The target is a response regulator from Bacillaceae, possibly just one domain of it, and the starting design is a 121-residue nanobody.

Target sequence: MSTEPCVYVIEEEPAHSMLLSYHIEKLGFKVKQFESATAFFSSSPSAVHYVIASDNLSDMDNLTFCTKIKDTYHQAQLLITTTSTKGKTCTSCQDINHIYKPFSIQTLYEVVSNTFKIPVTK

Starting nanobody: QVQLQESGGGLVQAGGSLRLSCAASGRTSSIKIVGWFRQAPGKEREFVAAINLNVPLTNYADSVKGRFTISRDNAKNTVYLQMNSLKPEDTAVYYCAAMRYAGGEESFEYWGQGTQVTVSS

Numbering runs sequentially along each chain, without an antibody scheme. All structures here are modeled, so every effect on binding is a prediction rather than a measurement.

The nanobody's CDR2 lies against the target's helical residues Lys26, Leu27 and Tyr109, while CDR3 covers the target's Glu4 and Gly28 to Lys30. Binder residues from all three CDRs and the framework gather around Pro119 and Val120 in the target's C-terminal tail. Mutations are always in the binder, and the contact partners named for them belong to the target. The baseline is the best design so far.

## Design 1: Two positions in CDR3

Tyr101 rests against the target's Glu4 and Lys30, and Gly104 grazes Tyr50, Lys117 and Pro119. If we make Y101W+G104P, do we lose predicted affinity?

No, we gain it, and this becomes the baseline. Trp101 keeps both partners and adds Pro5 and Phe29, while Pro104 makes only light contact. A broader ring or a stiffer loop could each be responsible.

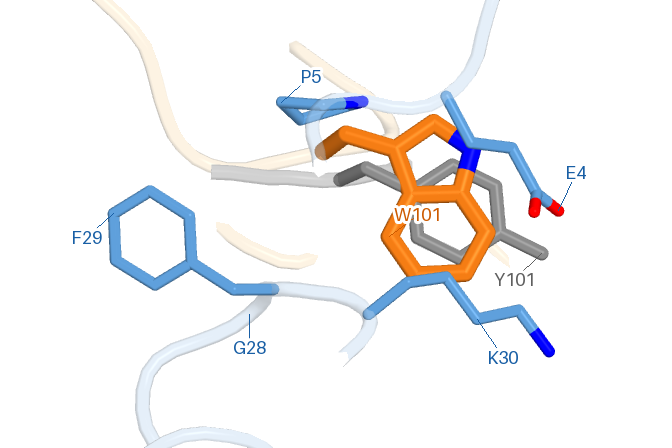
Y101W near the target's Glu4, Pro5, Phe29 and Lys30, with the old side chain gray, the new one orange and target residues blue. Dashes in these pictures mark polar contacts in a single prediction; some don't hold up in repeat predictions, and the text doesn't count them.

## Design 2: Threonine in CDR1

Ile33 leans on the target's Val120. Does I33T make a better or a worse binder in the model?

A much better one, so it is carried forward. Thr33 has no lasting target contact, but the binder's Phe47 now reaches Val120 and its Leu57 reaches Glu110. Other contacts disappear, including the hydrogen bond from the binder's Asn59 to Pro119. This exchange does not readily explain so large a gain.

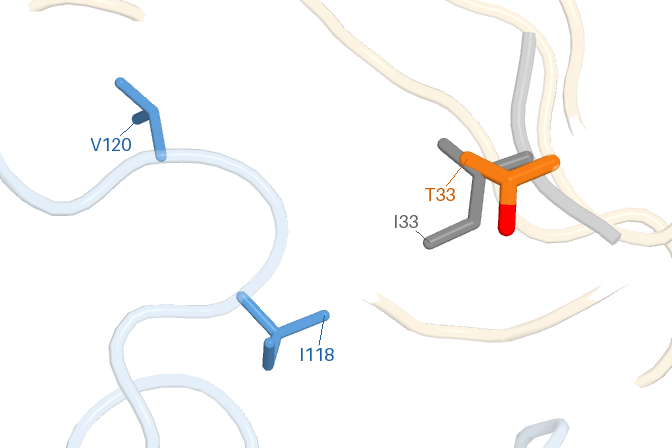
I33T beside the target's Ile118 and Val120.

## Design 3: Histidine in CDR2

Asn52 hydrogen-bonds to the backbone of the target's Leu27. Is the target predicted to be bound less tightly after N52H?

Yes, far less tightly. His52 only brushes Leu27 and Pro119, and the binder's Asn54 loses its bond to the Lys26 backbone. The binder's Lys65 also approaches the like-charged Lys122. In this setting, the ring seems to unseat both hydrogen bonds.

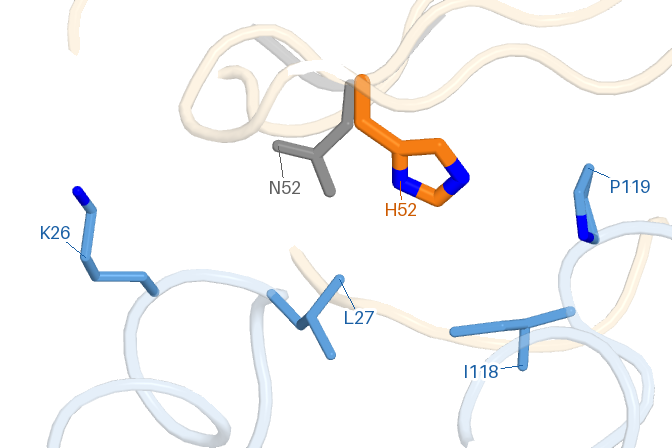
N52H among the target's Lys26, Leu27, Ile118 and Pro119.

## Design 4: Positions 57, 101 and 102

Leu57 lies along the target's Tyr109, Glu110 and Ser113, and Trp101 now covers Ser2 through Pro5. Ala102 nestles against Gly28 and Phe29, with a backbone-to-backbone hydrogen bond to Gly28. Does L57S+W101M+A102L cost us predicted affinity?

Yes, a great deal, and the model finds no reliable binding position. Serine and methionine give up contact surface, while leucine may crowd a close backbone approach. Their effects cannot be separated.

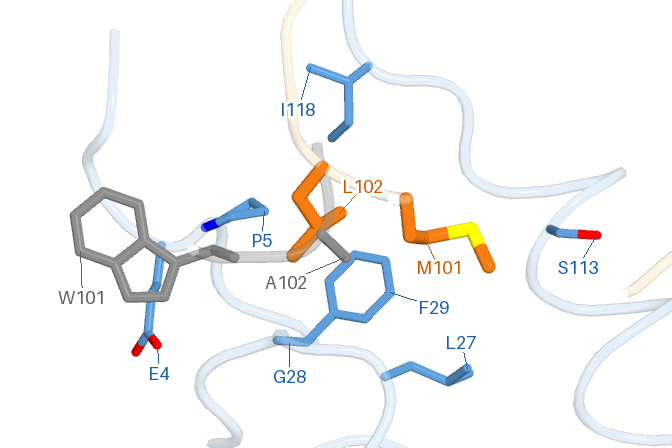
A102L and W101M near the target's Glu4, Pro5, Gly28 and Phe29.

## Design 5: Branched side chains in CDR2

Asn52 bonds to the target's Leu27, while Pro56 touches Tyr109 and uses its backbone to hydrogen-bond with Gln106. Should we expect a better or a worse binder from N52V+P56I?

A worse one, with a shifted pose. Val52 meets Pro119, but its side chain cannot bond to Leu27. Ile56 retains the Gln106 bond and loses Tyr109. Either loss could weaken CDR2's hold on the helices.

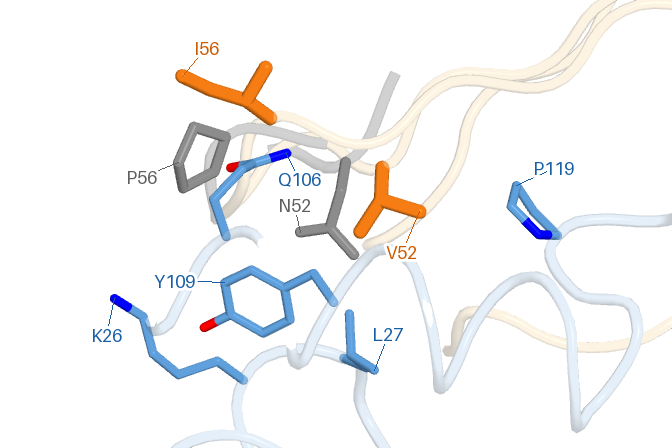
P56I and N52V near the target's Leu27, Gln106, Tyr109 and Pro119.

## Design 6: Neighbors at 55 and 56

Val55 sits among the target's Lys26, Leu27 and Tyr109, and Pro56 meets Gln106 and Tyr109. Will the modeled grip be looser after V55M+P56I?

Yes, much looser, and the placement becomes uncertain. Methionine may be too long for the spot, and removing proline may relax a useful turn.

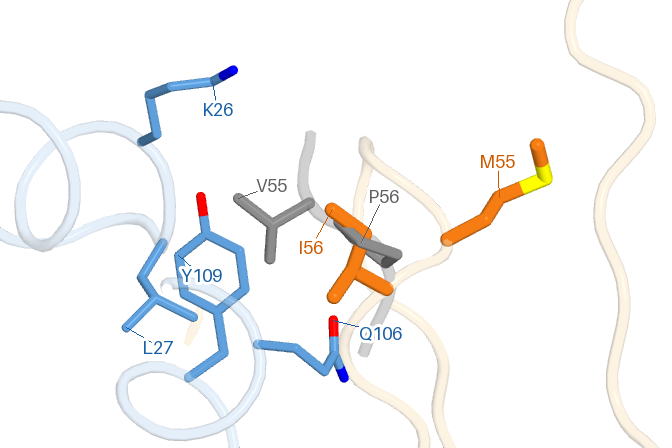
V55M and P56I laid onto the baseline pose, beside the target's Lys26, Leu27, Gln106 and Tyr109.

## Design 7: Rings at 54 and 108

Asn54 bonds to the backbone of the target's Lys26, and Phe108 in CDR3 rests on Pro119. If we make N54H+F108W, does predicted affinity fall?

Yes, sharply, and no convincing complex emerges. Both side chains grow, which might disturb the hydrogen bond, the fit around Pro119, or both.

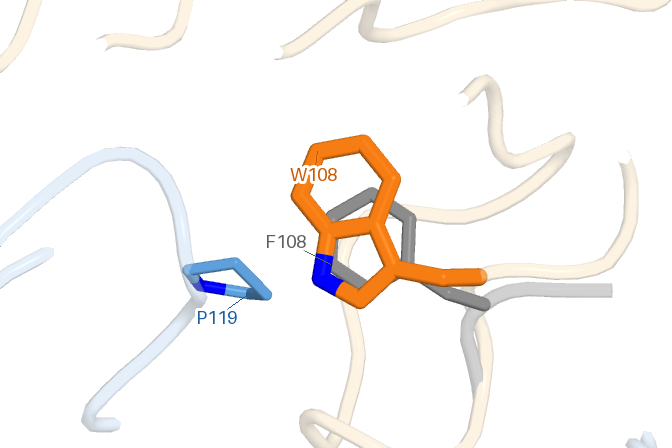
F108W next to the target's Pro119.

## Design 8: Positions 50, 55 and 101

Ala50 touches the target's Pro119, Val55 meets Lys26, Leu27 and Tyr109, and Trp101 covers the N-terminal segment. Is A50I+V55W+W101K a better or a worse binder by prediction?

A far worse one, without a dependable pose. Two compact side chains become bulky and a broad ring becomes a flexible, charged chain, so both crowding and lost surface are plausible.

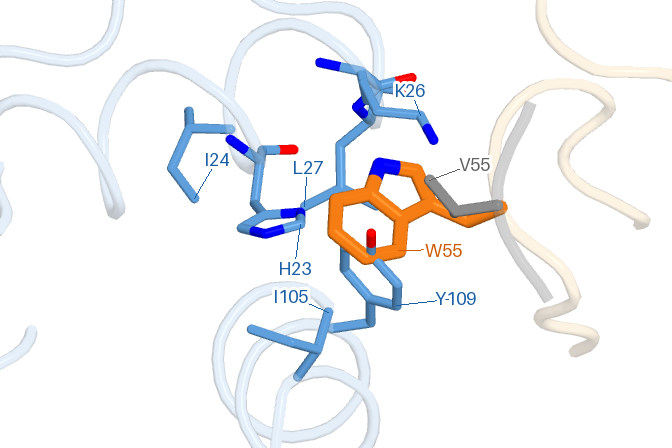
V55W laid onto the baseline pose, near the target's His23, Lys26, Leu27 and Tyr109.

## Design 9: Aspartate in CDR3

Gly103 lightly touches the target's Ile118 and Pro119. Is the target expected to be held less tightly after G103D?

Yes, far less tightly, and the model cannot settle on a binding mode. The loop may need glycine's backbone freedom, or a negative charge may be unwelcome near these nonpolar residues and the target's Glu4.

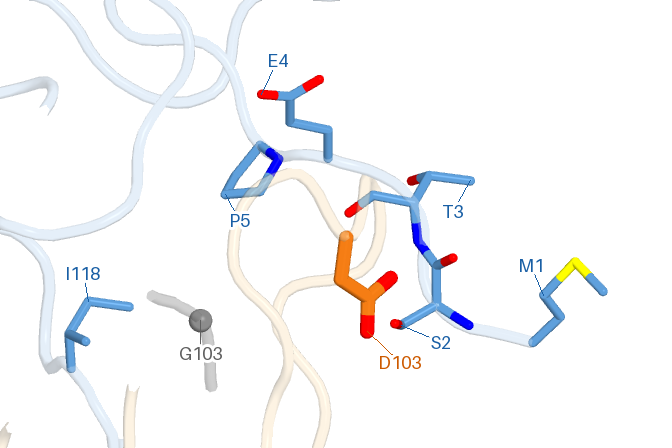
G103D laid onto the baseline pose, near the target's Met1 to Pro5 and Ile118.

## Design 10: CDR1 and CDR2 together

Thr33 makes no persistent contact, while Asn52 and Asn54 bond to the target's backbone at Leu27 and Lys26. Do we lose predicted affinity with T33I+N52H+N54R?

No, we gain it, and this is the new baseline. Ile33 returns to Val120. His52 bonds to the Leu27 backbone and presses against Leu27 and Val120, while Arg54 lies against Lys26. The binder's Leu57 gains Val120 and Thr121, though its Phe47 and Ala50 let go of the tail.

N52H alone was strongly unfavorable, and I33T had helped, so context matters. Ile33, Arg54 or both may help seat the histidine ring.

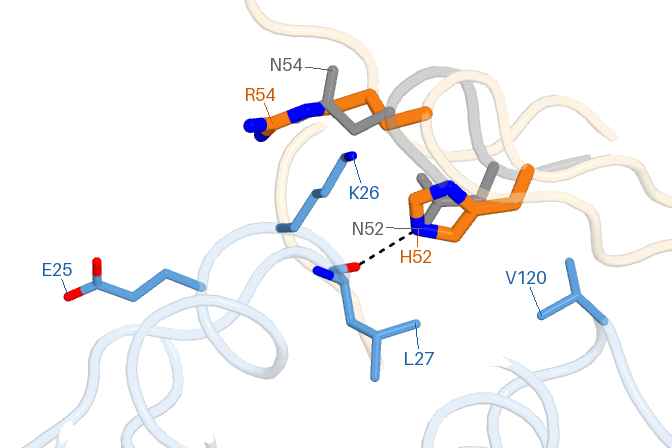
N52H and N54R beside the target's Glu25, Lys26, Leu27 and Val120.

## Design 11: Positions 57 and 101

Leu57 now bridges the target's Tyr109 and Glu110 with Val120 and Thr121, and Trp101 touches Glu4, Pro5 and Lys30. Does the model see L57W+W101K as a better or a worse binder?

Much worse, with no trustworthy placement. Tryptophan may not fit between helix and tail. Lysine could pair with Glu4, but it also faces Lys30 and lacks a ring's flat surface.

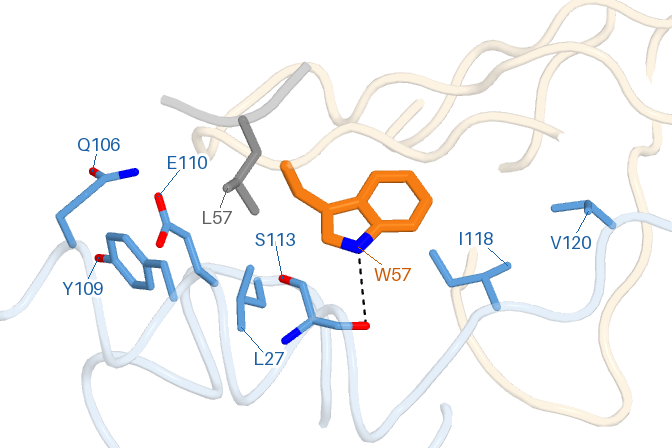
L57W among the target's Tyr109, Glu110, Ser113 and Val120.

## Design 12: Positions 59, 101 and 102

Asn59 bonds to the target's backbone at Pro119 and Thr121. Trp101 covers Glu4, Pro5 and Lys30, while Ala102 bonds to Gly28 and touches Phe29 and Ile118. Will predicted binding be weaker after N59K+W101N+A102D?

Yes, far weaker, and the nanobody adopts a different pose. Lys59 touches Ile118, while Asn101 and Asp102 find no stable partners. Losing anchors in two loops at once probably explains the move.

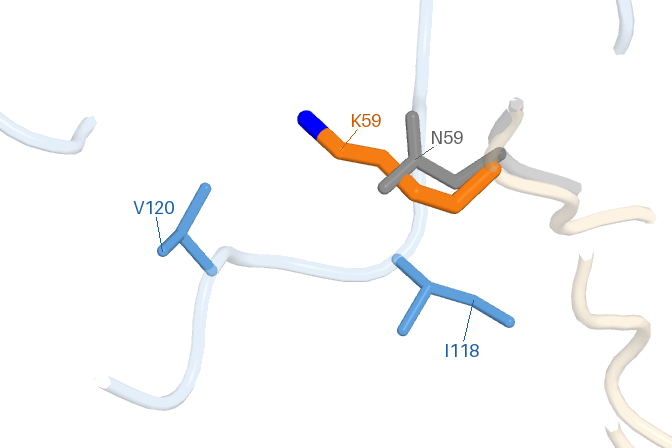
N59K near the target's Ile118 and Val120, with the old binder laid onto the new pose.

## Design 13: Bulk at 55 and 102

Val55 contacts the target's Lys26 and Tyr109, and Ala102 tucks against Gly28, Phe29 and Ile118. If we make V55W+A102L, is computed affinity lost?

Yes, heavily, and the pose is left in doubt. Every design that enlarges either residue fares badly, suggesting limited room, although neither is changed alone.

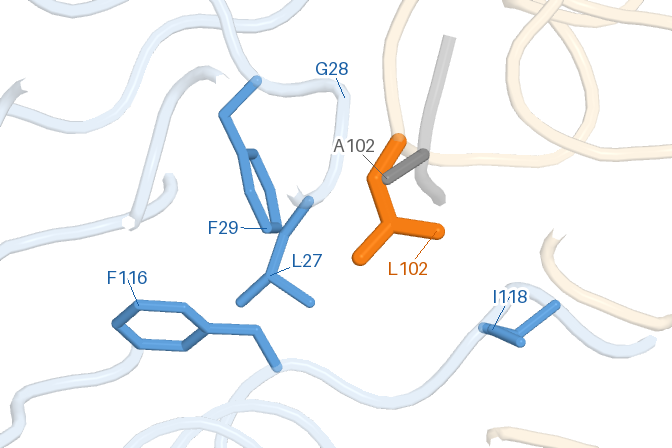
A102L against the target's Leu27, Gly28, Phe29 and Ile118.

## Design 14: Valine at 59

Asn59 lies along the target's Val120 and Thr121, bonding to the tail's backbone. Does N59V give a better or a worse binder in the prediction?

A far worse one, which the model cannot place with confidence. Valine is similar in size but has no amide, so the missing hydrogen bonds are a likely cause.

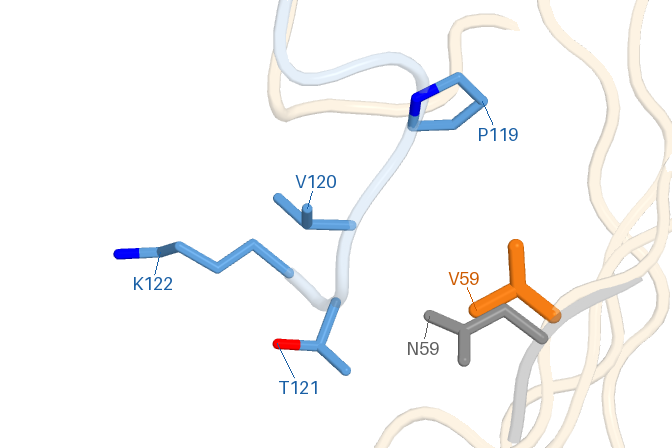
N59V alongside the target's Pro119 to Lys122.

## Design 15: Tyrosine at 57

Leu57 fills the space between the target's Tyr109, Glu110, Val120 and Thr121. Is the target predicted to be bound less tightly after L57Y?

Yes, far less tightly, with no credible pose. Together with the designs carrying serine or tryptophan here, this suggests a space suited to a medium-sized aliphatic side chain.

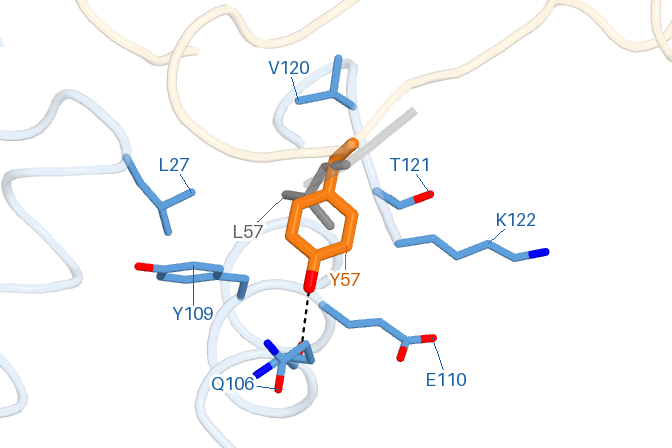
L57Y among the target's Tyr109, Glu110, Val120 and Thr121.

## What this target wants

Design 10 is the best overall, with a confidently modeled interface and much better predicted binding than the start. Its net changes are N52H+N54R+Y101W+G104P.

Final sequence: QVQLQESGGGLVQAGGSLRLSCAASGRTSSIKIVGWFRQAPGKEREFVAAIHLRVPLTNYADSVKGRFTISRDNAKNTVYLQMNSLKPEDTAVYYCAAMRWAGPEESFEYWGQGTQVTVSS

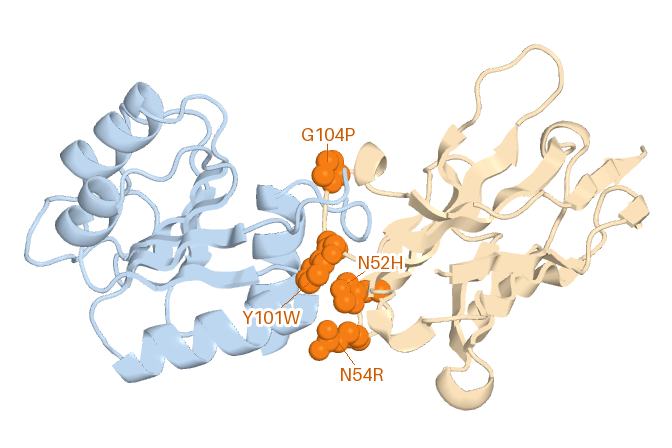
The final complex, with the target pale blue, the binder pale orange and side chains that differ from the start as orange spheres.

The predictions favor a binder that hydrogen-bonds to exposed target backbone: His52 to Leu27, Asn59 to Pro119 and Thr121, and Ala102's own backbone to Gly28. Histidine at 52 is favored only in the company of Ile33 and Arg54.

Around those bonds, they favor closely fitted nonpolar side chains. The binder's Val55, Pro56 and Leu57 surround the target's Tyr109, with Leu57 also reaching the tail. The binder's Met99 and Phe108 cover Pro119, and Trp101 spreads a broad ring over Glu4, Pro5 and Lys30.

The clearest things to avoid are tyrosine at binder position 57, valine at 59 and aspartate at 103. Extra bulk at 55 or 102 and loss of the ring at 101 also look unfavorable, though that evidence comes only from combined mutations.